# Minibinder variants against a PTS EIIA type-1 domain-containing protein

The target is a PTS EIIA type-1 domain-containing protein from Actinomycetaceae.

Target sequence: MRTQVYAPFAGRILLQSQIPDPVFSQGLVGPAFALVPTPSSEFVDVVSPVAGTLTRVMPHAFVVSLGKQTGIMVHLGIDTVKAPEGVFMPVLQQGQQVSAGQTVCRMVPDMLAQVGTSAVSPIVAMGGQFEDVSDTEAQAGQALALLVD

Starting binder sequence: SINRIFSLLFNRLLLSEEVTEETRKELKEYAEEFLEEVKDEDEEAEELLKKLIELIEDWDDDYDKDEAQDELFELMDAVRRYFERERRRRRRRR

Backbone model:
Amino acid sequence: MRTQVYAPFAGRILLQSQIPDPVFSQGLVGPAFALVPTPSSEFVDVVSPVAGTLTRVMPHAFVVSLGKQTGIMVHLGIDTVKAPEGVFMPVLQQGQQVSAGQTVCRMVPDMLAQVGTSAVSPIVAMGGQFEDVSDTEAQAGQALALLVD
Amino acid sequence: SINRIFSLLFNRLLLSEEVTEETRKELKEYAEEFLEEVKDEDEEAEELLKKLIELIEDWDDDYDKDEAQDELFELMDAVRRYFERERRRRRRRR
């Protein structure tokens, strides 16, 4: 089965080998690529890349399940799990159904590298792989890749 | 390999809408089998697996789901850092 993956926010695409965290870049968490968000000192929307169920929602990350042990994680920045207030703003709650392109949370892109170690934001396939990953830049909600299970 | 085991365990915990008793039992048994394989050979991996087993055991209707979630993501970060340190150790030889 192939599912269209949309860009959760505007940014520059990094292939898995380019992610500046070897765990993500070497696929230890799963097949991945990343977005480097377009700089901003204001909150920007982070939209769901696929339709499904938000099985996990944290300030810096969320997981959307497609069912049958297939899903996708969006992780905002590197080492951002303990970010202070003012970096992430929750919008949707865990357990909710979500449409592709629906805002899940908001973030301040310029703060990611300040509160973590990098603004590079991994997008990780769970129980699947990515195909046809776009090569340079994406707008929020733009077709970005295919999730193949 | 050790990274595939952690990835499997995390994916099952992350993708389940509900972490059911059946799921917890399944994951605990698998984690305990792997814990026996690393016992006395990799102290850091052993510690991380023990923490994961505790989280799985405590993940029931009485456990605060927000606390379980925080612990899961913190444990994921700890495992991620463990693999980074292991990769550096291997590179020191060549």

Every structure and binding effect described here is a computational prediction, not a measurement.

## 1. Trp59 to Gln and Asp77 to Val

Relative to the starting design, Trp59 to Gln with Asp77 to Val makes the predicted interaction neither stronger nor weaker. The binder's loop residue Trp59 rests against target Arg56, whereas Gln finds no steady partner. In helix 4, Asp77 contacts target Val81, while Val only grazes target Asp79. Binder Phe10 gains hydrophobic contacts as binder Ser16 and Gln69 lose hydrogen bonds, so the changes may cancel. The starting design remains the running best.

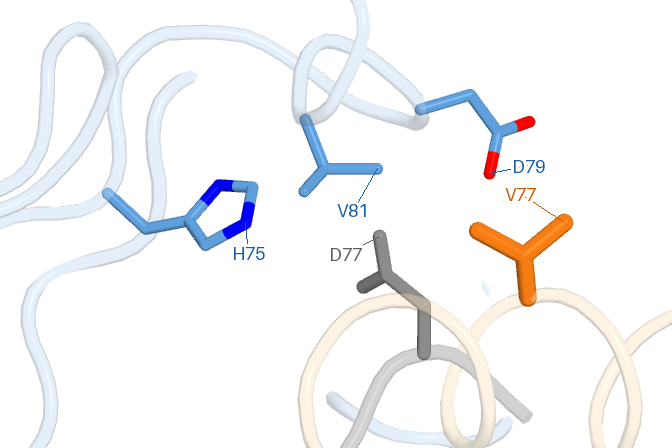
Asp77 to Val near target His75, Asp79 and Val81, with the old side chain gray, the new one orange and the target's residues blue. Only one of the repeated predictions is pictured each time, with dashes for its possible hydrogen bonds; the description keeps to bonds found in a majority of the models.

## 2. Glu17 to Met

Taken on its own, Glu17 to Met appears to favor binding in the model. In the loop after binder helix 1, Glu lies against target Thr53, while Met settles against the strand residues Thr55 and Gly95. A flexible, uncharged side chain plausibly covers this surface at a lower cost in lost hydration. Binder Arg81 also gains a salt bridge to target Asp21, though some packing elsewhere is lost. Met17 is carried forward.

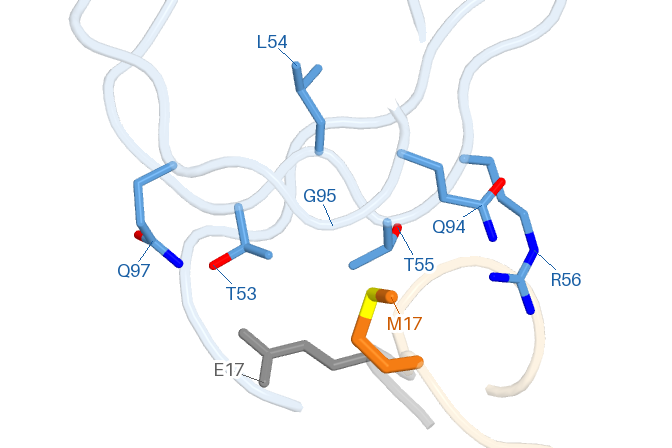
Glu17 to Met among target residues including Thr53, Thr55 and Gly95.

## 3. Ser7 to Ala and Leu14 to Phe

As for Ser7 to Ala with Leu14 to Phe, the binder is predicted to end up binding far worse. Both sit in helix 1. Ser7 only brushes target Leu28, but Leu14 lies against target Arg56 and Met126 and hydrogen-bonds through its backbone to Thr55. The variant cannot be placed reliably on the target. A bulky ring at the more engaged position is the likelier cause, though the pair does not separate the effects. Neither is kept.

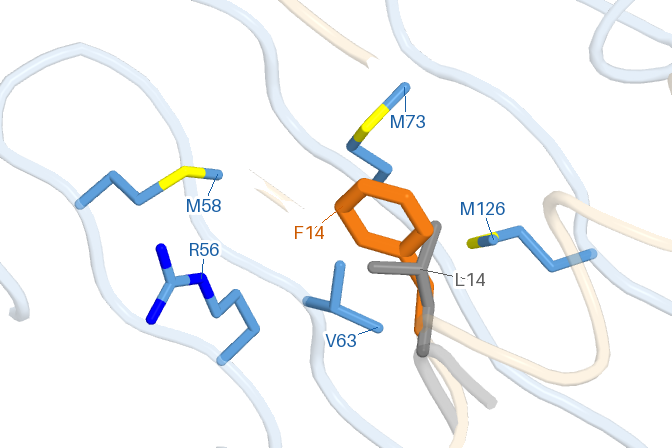
Leu14 to Phe beside target Arg56, Met58, Val63, Met73 and Met126.

## 4. Leu14 to Ile

For predicted binding to the target, Leu14 to Ile is very harmful. No dependable bound arrangement remains in place of Leu's contacts with target Thr55, Arg56 and Met126. Ile matches Leu in size and hydrophobicity but branches closer to the backbone, which suggests that this site is sensitive to shape. Leu14 stays.

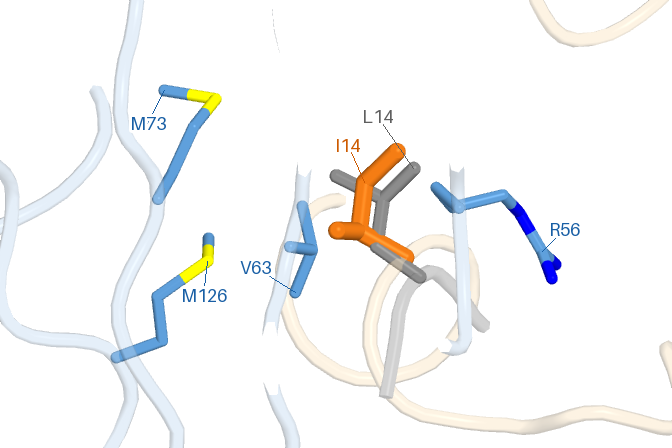
Leu14 to Ile beside target Arg56, Val63, Met73 and Met126.

## 5. Leu15 to Asp and Arg87 to His

In silico, the affinity of the variant with Leu15 to Asp and Arg87 to His declines steeply relative to the running best. Leu15, at the end of helix 1, nestles among target Ser65, Gln69, Thr70, Gly71 and Met126, while Arg87 in helix 4 only skims target Gln26. The variant's position on the target is unresolved. Burying a carboxylate in Leu's place would be costly, making Asp15 the main suspect, although it is not tested alone. Both are dropped.

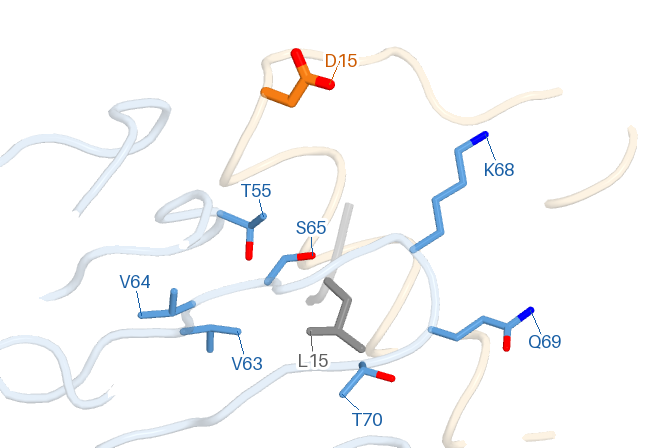
Leu15 to Asp, with the variant laid onto the earlier design's pose, near target Val63, Ser65, Gln69 and Thr70.

## 6. Leu14 to Glu and Arg91 to Phe

Relative to the running best, Leu14 to Glu with Arg91 to Phe makes the computed interaction weaker. Glu14 keeps the backbone bond to target Thr55 and the contact with Met126, and forms a salt bridge with Arg56. In helix 4, Phe91 reaches target Pro22, where Arg had no steady contact. However, the binder shifts: its Arg80 and Arg81 leave target Val23, and Arg88 replaces Arg81 at target Asp21. The new contacts apparently do not repay the loss of Leu and the displacement. Neither mutation is kept.

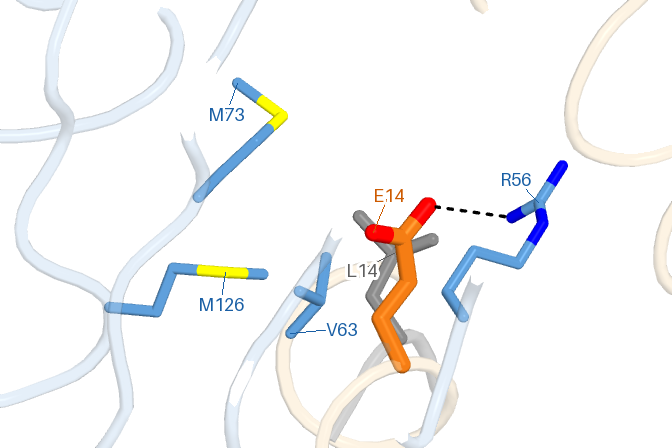
Leu14 to Glu beside target Arg56, Val63, Met73 and Met126.

## 7. Asn3 to Ala and Gln69 to Thr

Taken together, Asn3 to Ala and Gln69 to Thr appear to favor predicted binding. In helix 1, Ala3 sits against target Leu28, which Asn only grazes in the running best. In helix 4, Gln69 makes slight contact with target Arg56, whereas Thr fits against Arg56 and Met58 and hydrogen-bonds to Gln94. Binder Trp59, Asp70 and Phe73 also gain contacts, while Arg81 loses its salt bridge. Shorter side chains may let the helices seat more closely, but the credit cannot be divided. Both are carried forward.

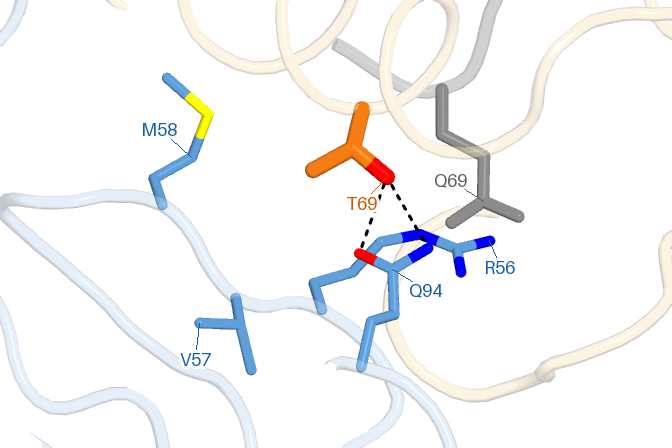
Gln69 to Thr, with the old binder laid onto the new pose, near target Arg56, Val57, Met58 and Gln94.

## 8. Lys65 to Tyr and Arg87 to Lys

As for Lys65 to Tyr with Arg87 to Lys, both in helix 4, the modelled binder ends up binding worse. Tyr65 leans on target Arg56 and Gln94, where Lys only brushes Gln94. Arg87, however, now lies along target Pro22 and Gln26 and hydrogen-bonds to Gln26, and Lys keeps none of this. Losing the broad guanidinium group may outweigh the ring's added contact, or Tyr may itself disturb the fit, since binder Phe73 leaves target Arg56. The running best stands.

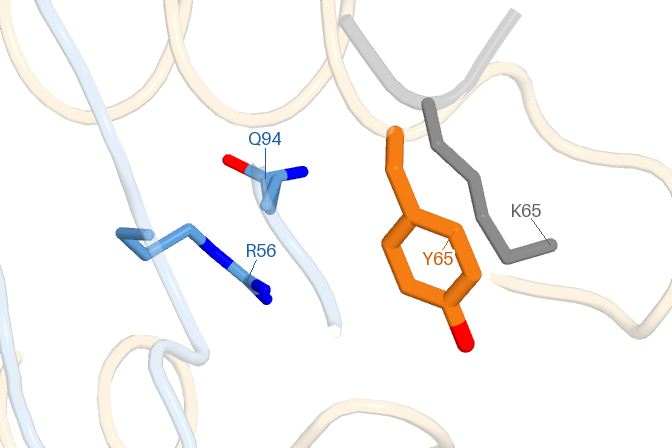
Lys65 to Tyr beside target Arg56 and Gln94.

## 9. Leu14 to Glu and Leu15 to His

For binding to the target, Leu14 to Glu with Leu15 to His is predicted to be severely harmful. Together the leucines cover target Val63, Met126 and neighboring strand residues, and with both replaced the model finds no trustworthy complex. Glu14 still docks in variant 6, where Leu15 is intact, so making both positions polar probably removes the main hydrophobic anchor. Both leucines stay.

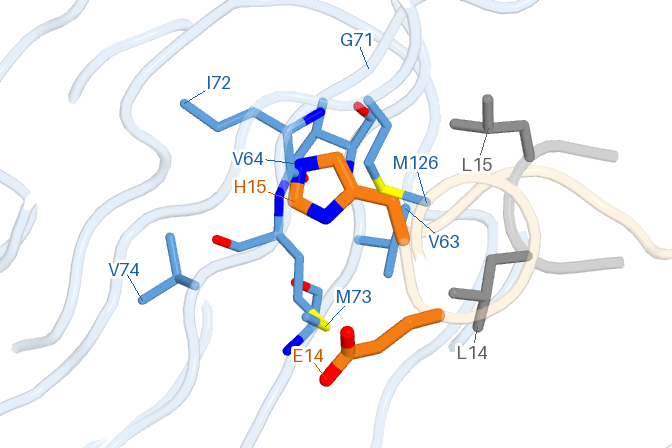
Leu14 to Glu and Leu15 to His, with the variant laid onto the earlier design's pose, near target Val63, Gly71, Met73 and Met126.

## 10. Ser16 to Tyr

In silico, the Ser16 to Tyr variant's affinity declines relative to the running best. This loop residue keeps its backbone hydrogen bond to target Arg56, and Tyr adds one to target Gln69. Helix 4 rearranges its contacts, however: binder Thr69 trades its hydrogen bond to target Gln94 for one to Arg56, and binder Asp70 and Phe73 lose packing. The large ring may nudge the binder off its preferred seat, though gains elsewhere leave the explanation uncertain. Ser16 stays.

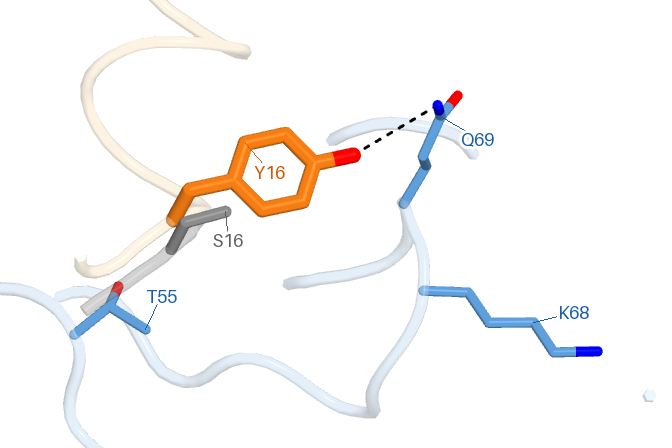
Ser16 to Tyr near target Thr55, Lys68 and Gln69.

## 11. Thr69 to Glu and Met76 to Val

Relative to the running best, Thr69 to Glu with Met76 to Val makes the predicted interaction much weaker. Both helix 4 positions disengage: Glu loses Thr's hold on target Arg56, Met58 and Gln94, and Val loses Met's contact with target Met73. The binder shifts, and its Asp70 and Phe73 leave target Met58. Glu may be too long and charged for its site, and Val too short to reach. Neither is kept.

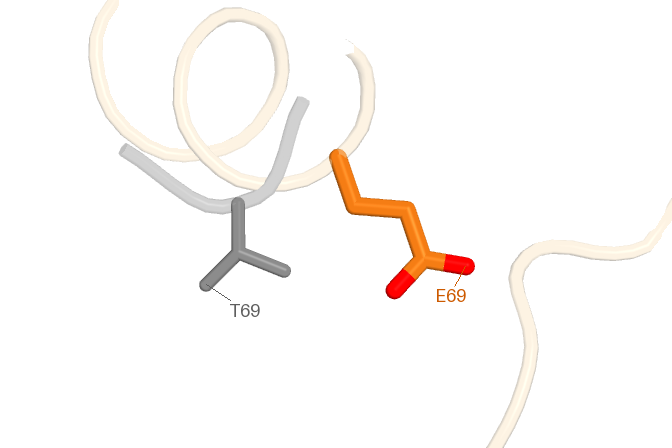
Thr69 to Glu, with the old binder laid onto the new pose and no target residue close enough to be drawn.

## 12. Glu37 to Tyr and Asp66 to Asn

Taken as a pair, Glu37 to Tyr and Asp66 to Asn appear to favor binding in the model. Position 37, in helix 2, has no steady target contact with either residue. In helix 4, Asp66 only skims target Gln94, whereas Asn hydrogen-bonds to it. A neutral amide can both donate and accept, which plausibly suits a glutamine partner, though an indirect contribution from Tyr37 cannot be excluded. Both are carried forward.

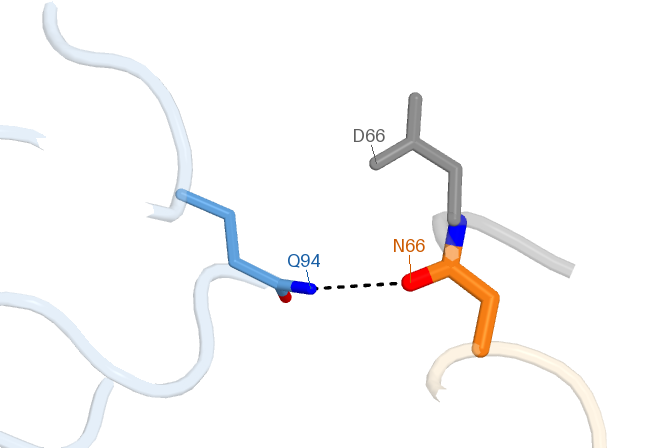
Asp66 to Asn beside target Gln94.

## 13. Arg12 to Lys and Leu14 to Phe

As for Arg12 to Lys with Leu14 to Phe, the binder is expected to end up binding far worse. In helix 1, Lys12 loses Arg's faint contact with target Gln69. Phe14 keeps all of Leu's partners and adds target Met73, so the contacts do not explain the drop. Phe14 also features in variant 3, which casts suspicion on the ring's fit without isolating it. Both are dropped.

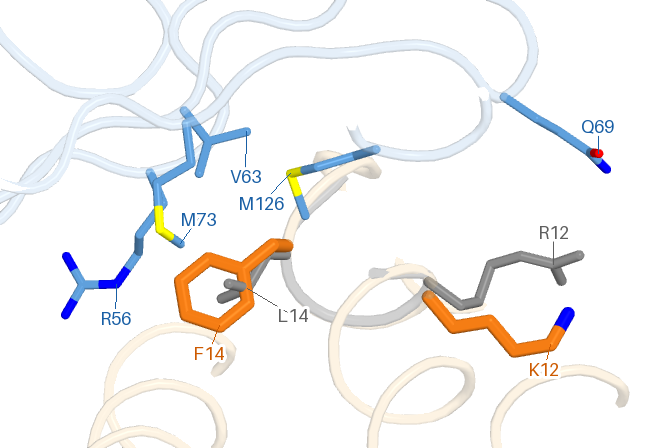
Arg12 to Lys and Leu14 to Phe near target Arg56, Val63, Gln69, Met73 and Met126.

## 14. Phe6 to Ser and Ser7 to Ala

For predicted binding to the target, Phe6 to Ser with Ser7 to Ala is inconsequential. In helix 1, Phe6 rests on target Val29, while Ser6 contacts Leu28 and hydrogen-bonds to its backbone. Ala7 exchanges Ser's glancing contacts for a bond between its own backbone and that of target Leu28. Polar contacts with this target loop seem to offset the lost ring. The running best is unchanged.

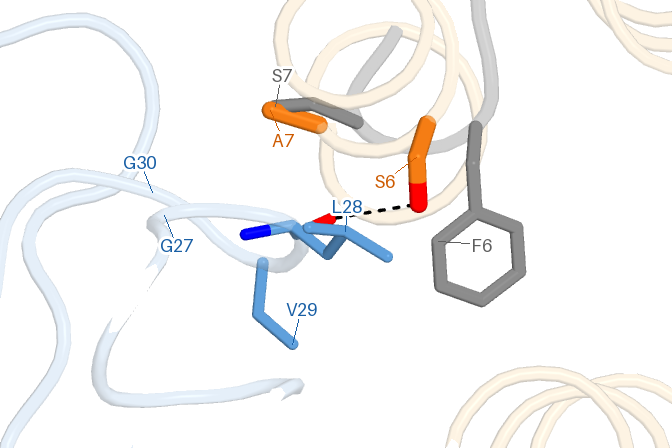
Phe6 to Ser and Ser7 to Ala beside target Gly27, Leu28, Val29 and Gly30.

## 15. Phe6 to Ser

In silico, the Phe6 to Ser variant's affinity is on par with the running best. Ser again trades the ring's contact with target Val29 for packing and a hydrogen bond at Leu28. The match with variant 14 suggests that Ala7 matters little there, and points further toward Phe14 as the problem in variant 3. Phe6 stays.

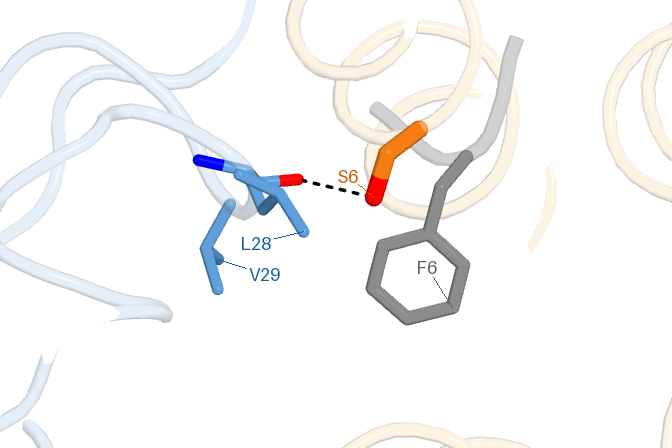
Phe6 to Ser beside target Leu28 and Val29.

## 16. Arg12 to Tyr and Glu74 to Met

Relative to the running best, Arg12 to Tyr with Glu74 to Met makes the computed interaction much weaker. Tyr12, like Arg, only brushes target Gln69. In helix 4, Met74 reaches target Lys82, where Glu has no steady contact. Binder Leu15 loses target Ser65, but binder Phe73 and Val79 gain contacts, so the size of the drop is not well explained. Neither mutation is kept.

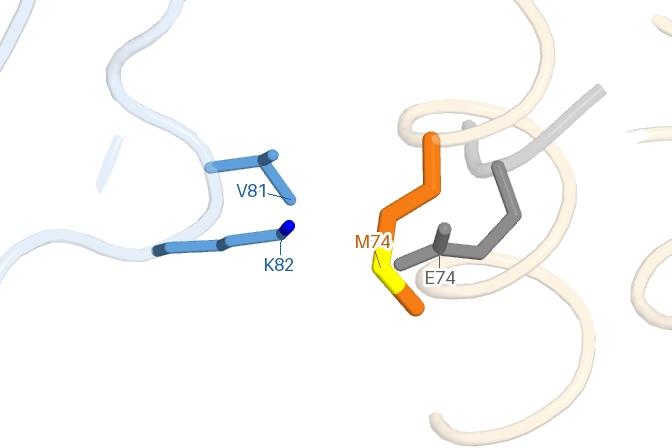
Glu74 to Met beside target Val81 and Lys82.

## The resulting design

The overall best is variant 12, which carries Asn3 to Ala, Glu17 to Met, Glu37 to Tyr, Asp66 to Asn and Gln69 to Thr. It is predicted to bind far better than the starting design, through a confidently modelled interface.

Final binder sequence: SIARIFSLLFNRLLLSMEVTEETRKELKEYAEEFLEYVKDEDEEAEELLKKLIELIEDWDDDYDKNEATDELFELMDAVRRYFERERRRRRRRR

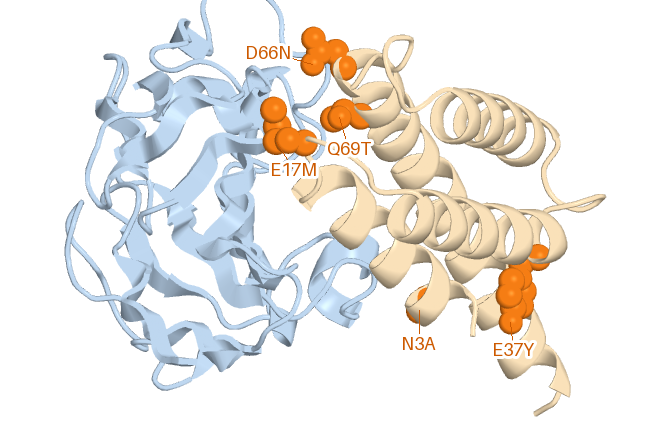
The whole final complex, with the target pale blue, the binder pale orange and the side chains that differ from the start shown as orange spheres.

## What the target wants from a binder

The predictions favor leucine at binder positions 14 and 15, around target Met126, with the backbone of binder residues 13, 14 and 16 hydrogen-bonded to target Thr55 and Arg56. Every variant that replaces either leucine fares worse, even with Ile at 14. In the adjoining binder loop, small Ser is preferred to Tyr at 16, and Met to Glu at 17.

Along helix 4, the favored designs carry compact, neutral polar residues: Asn66 facing target Gln94, and Thr69 against target Arg56 and Met58. Binder Phe73 covers target Met58, Met76 meets target Val23 and Phe24, and Arg80 forms salt bridges with target Asp21 and Asp79, although Phe73 and Arg80 are never varied. Binder Asp77 remains near the like-charged target Asp79, but the paired variant that removes it brings no predicted gain. Near target Leu28 and Val29, small Ala3 belongs to a favorable pair, and position 6 accepts either Phe or Ser.

The predictions argue against charge or altered shape at the two leucines, and against combining Glu69 with Val76. Binder Arg12 and Arg87 deserve caution, since each is replaced only in pairs that fare worse. An added contact alone is a poor guide, because several variants gain one and still lose predicted affinity.